# Substitutions in a minibinder against single-stranded DNA-binding protein

The target was single-stranded DNA-binding protein from Rickettsiaceae.

Target sequence: MALGLNKVSLIGNVGHDPEIRVTQQDNREFATFWFATTETWRDKNTGEKRENTEWHRIAVFGEGLVEIVRNYTKKGTKLYLEGSLRTRKFTDAATGQERHSTEVVLQGHSVLILLDSKKKDLGFSENASSPTSNGPTQNSIDDEVPF

Starting binder: DKIYKYKAIDSSGEIVYTVIEKDKNGNYVIYDYDKKGKLIIVYKKKFKSAEEAREHLIKISKEDIAKGGWVLEELQ

A model of the two together, with the target as the first chain:
């Protein structure tokens, strides 16, 4: 049993259409993409709205999760995801300096949830008649992921 | 006809050779080989021309470079 916890939770947007690749060692698909998380705040000195975007490299393993990524995600797709940090060390050939590269890795039991709330408003499966006027409550984005 | 070859450094810092080649069905595919020439990754997306594959590879490598990922060097 592991004695530590290695868990990352992110909400953000897919930065480009995910790349699907196949390892030749075991013929497994995996997906990679850059993922943007954006914070906004008001600058206390100027009163201006500010943004900070952090970019995360996401690596998705596991047949089920890769299928979801392949079929339902593209540039701009909003996701909630949980994964683990994986940091790799390498020597930068140009400078000879030690560098680190960090990814968020999703495995077969990791969480990936589509947060795009684009339901067709065809008046059948119930969304309230004025969906945007209801203002999203903090819990309105729950559980919209089909398999 | 045209074969494009690249040297890249993956997210782990290992040298990778990326090659665009035509597969048995006539589609162009991007392949990654390790420094010993062993095929390690096949990209799932397929292309109708080598130029389309090249443009795709350059596009994704520019995003990786801008975010501190891969470095792509075109080989002669």
């Amino acid at each position: 049993m592991a004695l530590g916890l290695n868990k990352v939770s992110l909400i953000g947007n897919v930065g480009h259409d995910p790349e699907i690749r196949v390892t030749q060692q075991d013929n497994r698909e995996f997906a990679t993409f850059w993922f943007a998380t954006t914070e906004t705040w008001r600058d206390k000195n100027t009163g201006e709205k500010r943004e900070n975007t952090e970019w995360h490299r996401i690596a998705v393993f596991g047949e089920g999760l890769v299928e979801i990524v392949r079929n339902y995600t593209k540039k701009g797709t909003k996701l909630y995801l949980e994964g683990s940090l994986r940091t790799r060390k390498f020597t930068d050939a140009a400078t000879g300096q030690e560098r680190h590269s960090t990814e968020v890795v999703l495995q077969g039991h990791s969480v990936l949830i589509l947060l795009d709330s684009k339901k067709k408003d065809l008046g059948f499966s119930e969304n309230a008649s004025s969906p945007t006027s209801n203002g999203p409550t903090q819990n309105s984005i729950d559980d919209e992921v089909p398999f | 006809d045209k074969i494009y070859k690249y040297k890249a450094i993956d997210s782990s810092g290992e040298i990778v050779y990326t090659v665009i080649e035509k597969d048995k069905n006539g589609n162009y595919v991007i392949y990654d080989y390790d420094k010993k020439g062993k095929l390690i990754i096949v990209y799932k997306k397929k292309f109708k021309s080598a130029e389309e594959a090249r443009e795709h590879l350059i596009k994704i490598s520019k995003e990786d470079i801008a975010k501190g990922g891969w470095v792509l060097e075109e080989l002669q």

Every structure was computed, and every verdict on binding came from a prediction rather than a measurement.

## Step 1: H56Q

H56Q, in the binder's helix, was computed to be unfavorable. The histidine had hydrogen-bonded to target E19. Glutamine can also donate a hydrogen bond, but the variant could not be placed reliably, suggesting that the ring's geometry mattered. The starting design remained the baseline.

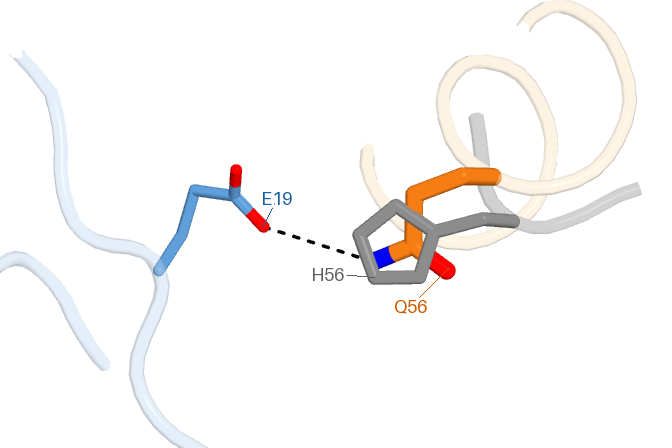
H56Q beside target E19, with the old side chain gray, the new one orange and the target blue. In every panel, a dashed line is a polar contact in that particular model; the discussion ignores those that don't recur across predictions.

## Step 2: I41V and K44F

Pairing I41V in the fourth strand with K44F in the following loop scored below the baseline. Binder I41 had rested against target R21 and F30, while K44 had shared a backbone hydrogen bond with target I20 and a salt bridge with E29. Valine shortened one side chain and phenylalanine removed the other's charge. Either could explain the uncertain docking, and neither was kept.

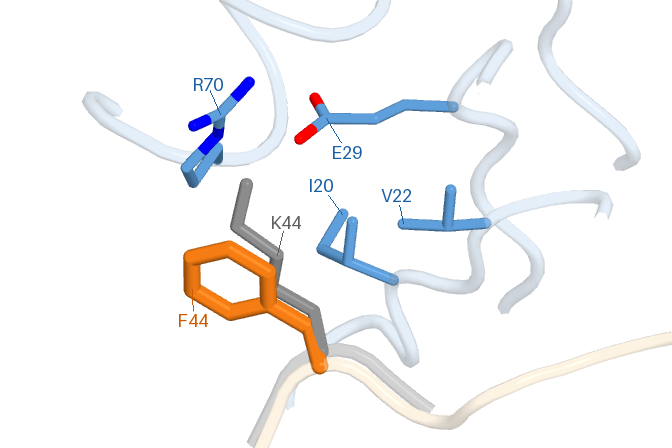
K44F with target I20, V22, E29 and R70.

## Step 3: H56Y, E63D and G69K

With H56Y and E63D in the helix and G69K in the loop beyond it, the modelled interface deteriorated. Binder H56 had bonded to target E19 and binder E63 had leaned on target H16, whereas G69 had no consistent partner. A bulkier ring or shorter acid may have disturbed those contacts, but no dependable arrangement emerged. The baseline stood.

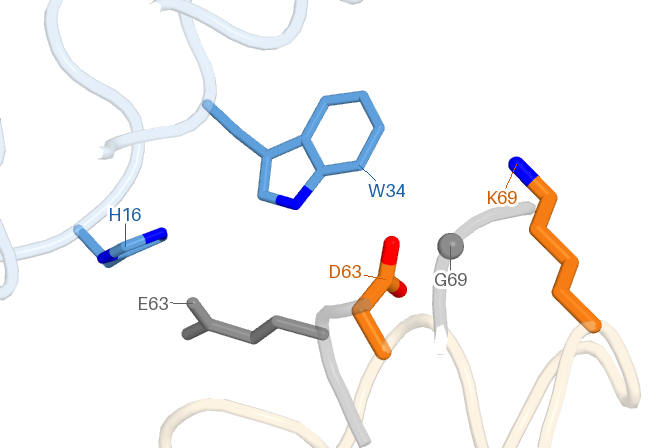
E63D and G69K near target H16 and W34, with the variant overlaid on the earlier pose.

## Step 4: K67Q

The helix substitution K67Q was expected to enhance affinity and entered the baseline. Both lysine and glutamine lay against target W34 and W55. The unchanged partners did not explain the gain, although a neutral amide may have been cheaper to shield from water than a charged amine.

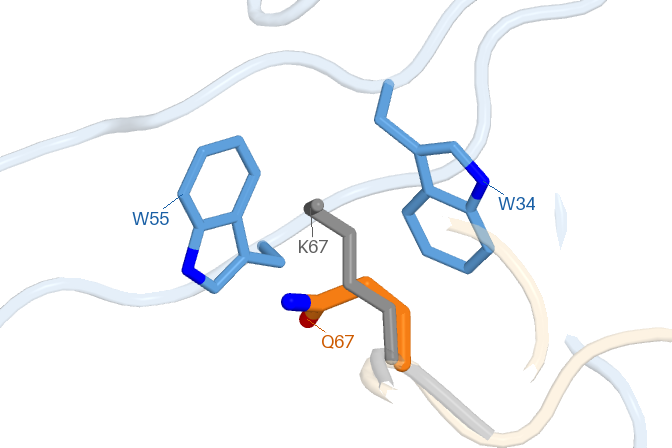
K67Q beside target W34 and W55.

## Step 5: I3V and W70Y

The loop substitutions I3V and W70Y together scored above the baseline and were retained. Binder position 3 made no lasting contact in either form. Y70 grazed target R57, where tryptophan had lacked a regular partner, and binder Q67 lost contact with target W55. These small shifts offered no clear cause.

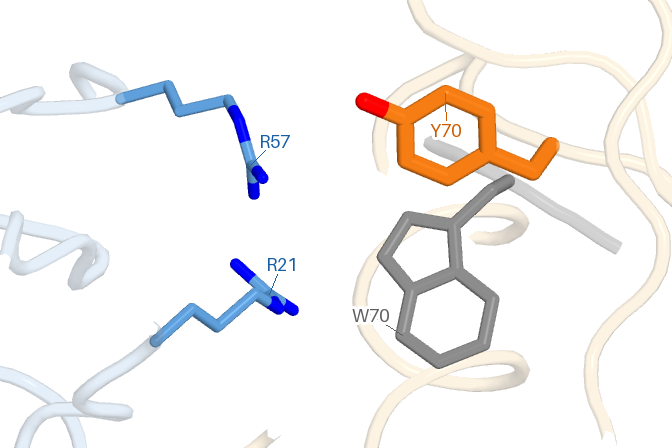
W70Y with target R21 and R57.

## Step 6: I41A, D64H and Q67K

Combining I41A in the fourth strand with D64H and Q67K in the helix was computed to be strongly unfavorable, and the set was dropped. Binder I41 had covered target R21, T23 and F30. Binder D64 had hydrogen-bonded to target W34 and paired with the charge of target R57. Less nonpolar surface, a missing carboxylate and the return of lysine beside W34 could all have contributed, but the variant's placement was unresolved.

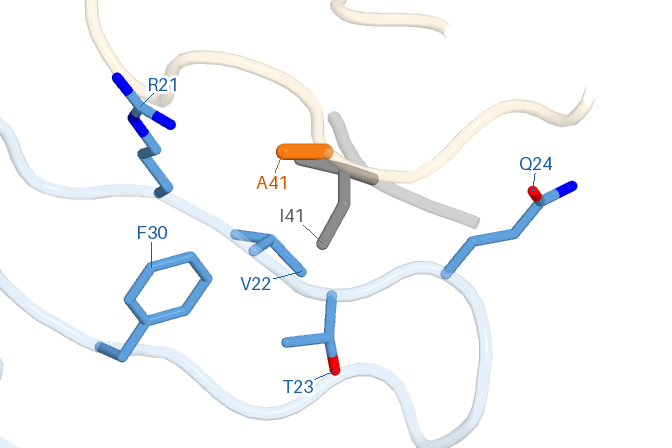
I41A among target R21, V22, T23, Q24 and F30.

## Step 7: K5R, T18P and Q67H

A variant carrying K5R in a loop, T18P in the second strand and Q67H in the helix was superior by the score and became the baseline. Positions 5 and 18 had no persistent target contacts. Binder H67 met both target W34 and W55, whereas glutamine had by then reached only W34. An aromatic ring plausibly suited the tryptophans, though its effect was not isolated.

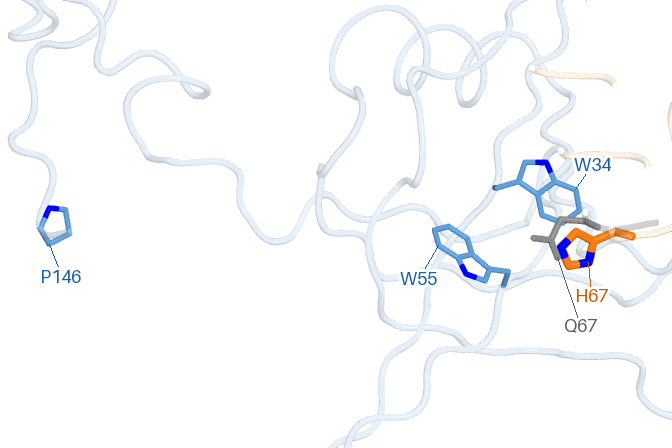
Q67H with target W34, W55 and P146.

## Step 8: S49T

S49T scored level with the baseline and was not adopted. Neither serine nor threonine engaged the target from this loop, consistent with the added methyl group making little difference.

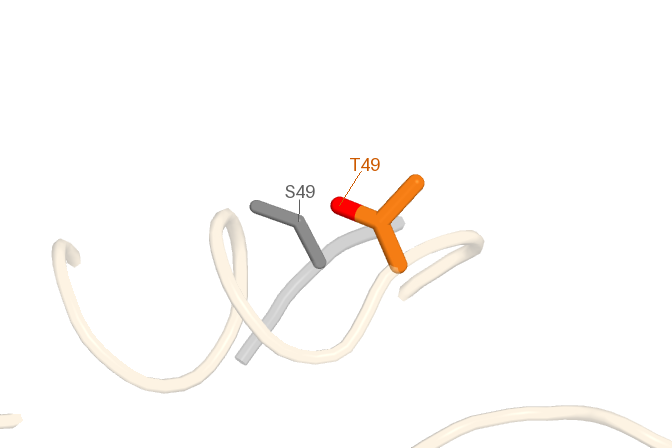
S49T, with no target residue near enough to draw.

## Step 9: V42Y

In the fourth strand, V42Y left predicted affinity essentially unchanged. The backbone hydrogen bond to target V22 persisted, while the side chain exchanged contact with target Q24 for packing against V22 and a hydrogen bond to N27. The trade appeared even, and valine stayed.

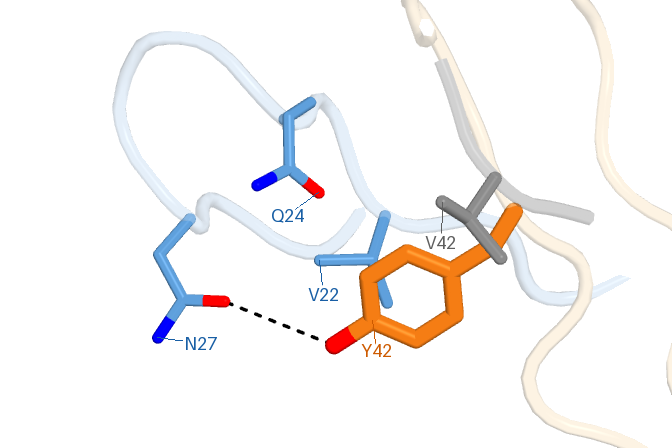
V42Y beside target V22, Q24 and N27.

## Step 10: I41W and V71A

With I41W in the fourth strand and V71A in a loop, the modelled interface improved, and both were carried forward. Tryptophan kept contact with target R21 and F30 but not T23, while position 71 had no regular partner. Elsewhere, binder H56 added packing against target E19, binder K44 met target R70 despite their like charges, and binder V42 left target Q24. Neither substitution could be credited alone.

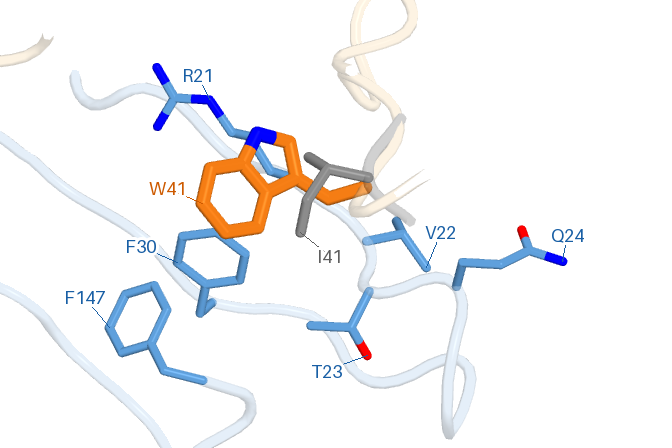
I41W amid target residues including R21, T23, F30 and F147.

## Step 11: S11Q and D32Q

S11Q in a loop and D32Q in the third strand were together expected to reduce affinity and were discarded. Binder Q11 preserved a backbone hydrogen bond to target S101 but lost serine's hydrogen bond to R57 and contact with W34. Binder position 32 lost its glancing contact with target R21. The salt bridge from binder E14 to target R88 also disappeared, and binder Y70 traded target F90 for a hydrogen bond to D92. Glutamine may have been too long at position 11, or the charge at 32 may have mattered.

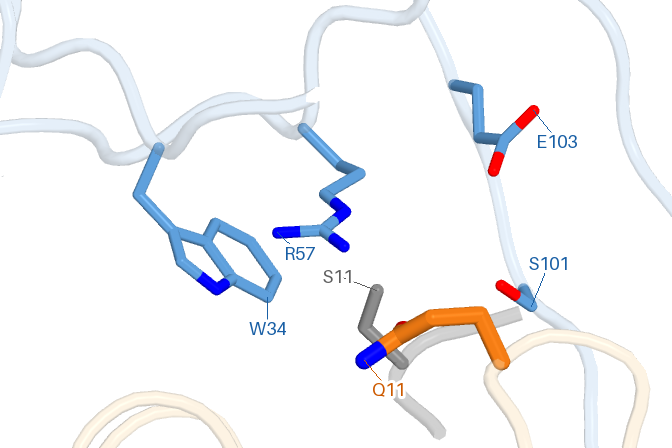
S11Q with target W34, R57, S101 and E103.

## Step 12: K62E

The charge reversal K62E was computed to be neutral, leaving the baseline as it was. Neither residue made sustained contact with the target from this helix position.

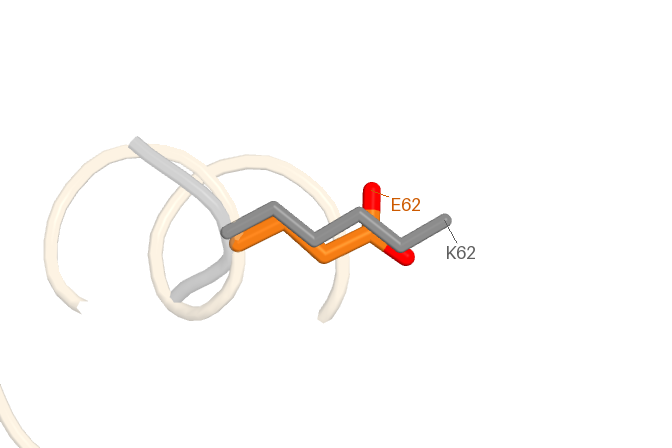
K62E, with no target residue within drawing distance.

## Step 13: E14N, L39V and E63K

E14N in the second strand, L39V in a loop and E63K in the helix jointly scored far below the baseline and were set aside. Binder E14 had formed a salt bridge with target R88, L39 had rested on target Q24, and E63 had hydrogen-bonded to target H16. No trustworthy binding geometry remained. Removing one negative charge and reversing another may have broken the polar pairings, although the shorter valine could also have contributed.

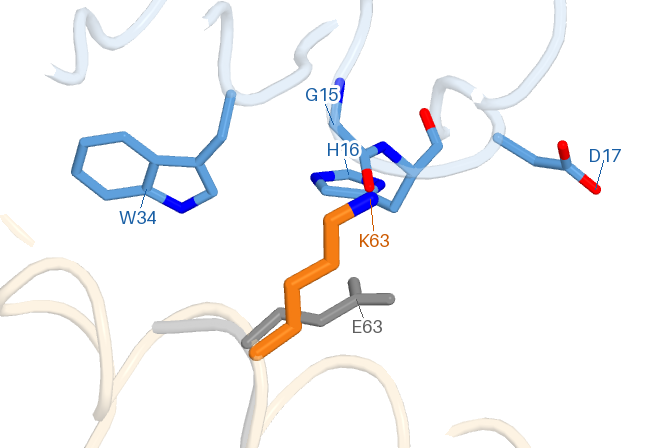
E63K near target G15, H16, D17 and W34, with the variant overlaid on the earlier pose.

## Step 14: W41I, K62E and L72M

The strand reversion W41I, with K62E in the helix and L72M in a loop, was computed to be favorable, and all were kept. Isoleucine met target R21 and F30 as tryptophan had, and positions 62 and 72 lacked stable contacts. Binder V42 regained target Q24, binder S11 switched its hydrogen bond from target R57 to E103, and binder E14 lost its salt bridge to target R88. K62E alone had been neutral, and the source of the gain remained unclear.

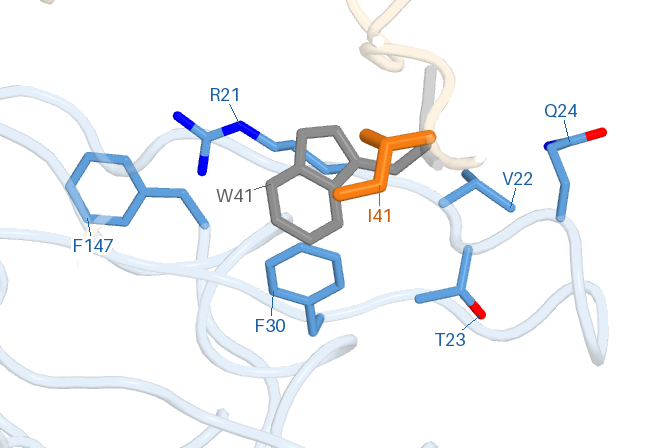
W41I amid target residues including R21, Q24 and F30.

## Step 15: G68Q

G68Q, just past the helix, was markedly inferior by the score, so glycine stayed. Its backbone hydrogen bond to target R99 gave way to glutamine packing against target W34, and binder Y70 lost contact with target D92. Glycine may have allowed a loop conformation that a larger residue could not adopt.

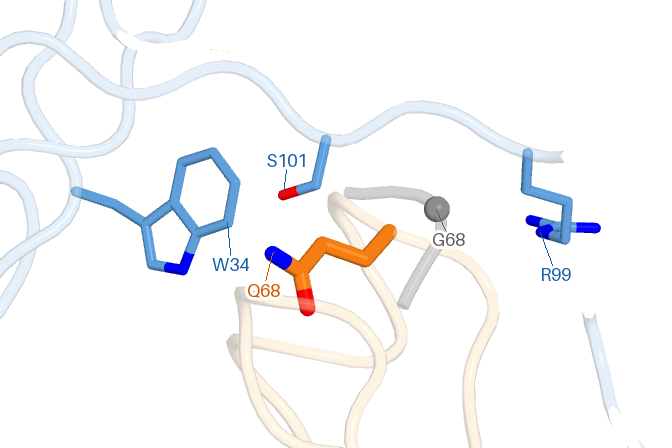
G68Q with target W34, R99 and S101.

## Step 16: S12W

The loop substitution S12W made no appreciable difference to predicted affinity and was not retained. Tryptophan spread across target R86, R88, S101 and E103, and binder E14 recovered its salt bridge, but serine's hydrogen bond to target R88 vanished. Gains and losses apparently balanced.

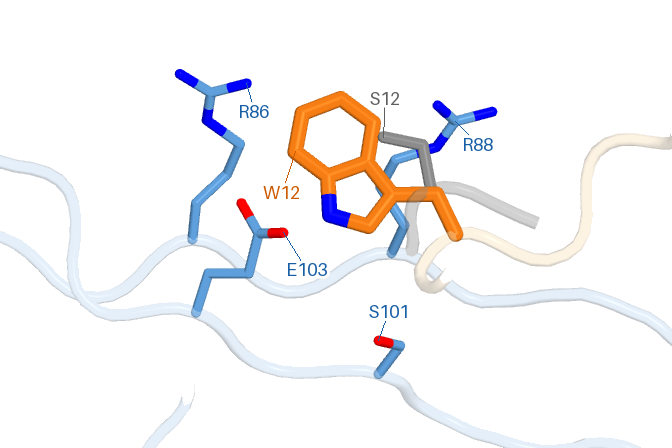
S12W beside target R86, R88, S101 and E103.

## Step 17: G13V

G13V, in the second strand, scored above the baseline and was accepted. Glycine had only brushed target F90, whereas valine settled against target F147. Binder K7 and D10 gained salt bridges to target D92 and R21, respectively, although some packing was lost, including that of binder I60 on target E19. The benefit probably reflected both the nonpolar contact and the wider rearrangement.

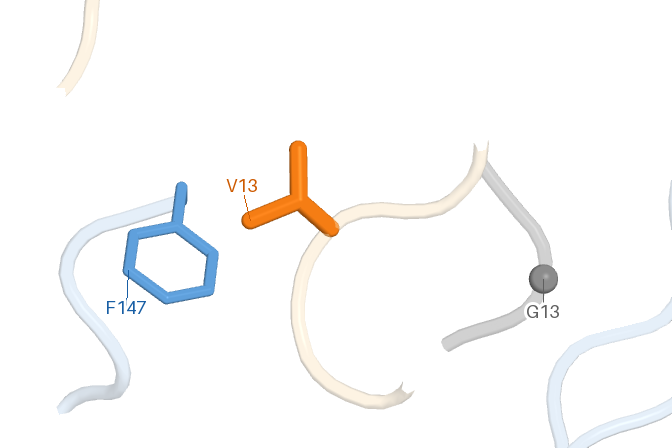
G13V beside target F147, with the old binder overlaid on the new pose.

## The resulting design

The step 17 design was the best overall and scored far above the start, with a confidently modelled interface. Its net substitutions were I3V, K5R, G13V, T18P, K62E, K67H, W70Y, V71A and L72M.

Final binder: DKVYRYKAIDSSVEIVYPVIEKDKNGNYVIYDYDKKGKLIIVYKKKFKSAEEAREHLIKISEEDIAHGGYAMEELQ

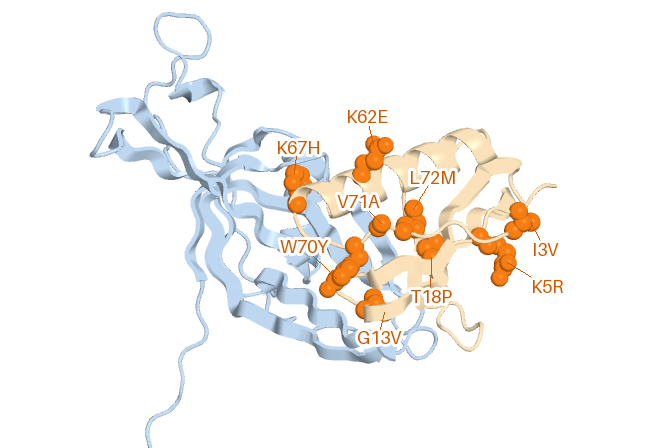
The final complex, with the target pale blue, the binder pale orange and side chains differing from the start as orange spheres.

## What the predictions favored

The predictions favored a binder strand whose backbone at positions 40, 42 and 44 paired with target Q24, V22 and I20. Position 42 tolerated valine or tyrosine, while position 41 appeared to want substantial nonpolar bulk, isoleucine or tryptophan, against target R21 and F30.

In the helix, the preferred designs held histidine at 56 for target E19, acids at 63 and 64 for target H16 and W34, and glutamine or histidine at 67 beside the target's tryptophans. They also had serine at 11 and glycine at 68, and benefited from valine at 13 against target F147.

The clearest substitutions to avoid were H56Q and G68Q, each computed to be unfavorable alone. Shrinking position 41 or removing charges at 14, 32, 44, 63 or 64 was disfavored too, though tested only in combinations. Extra aromatic bulk at 12 or 42 brought no predicted advantage.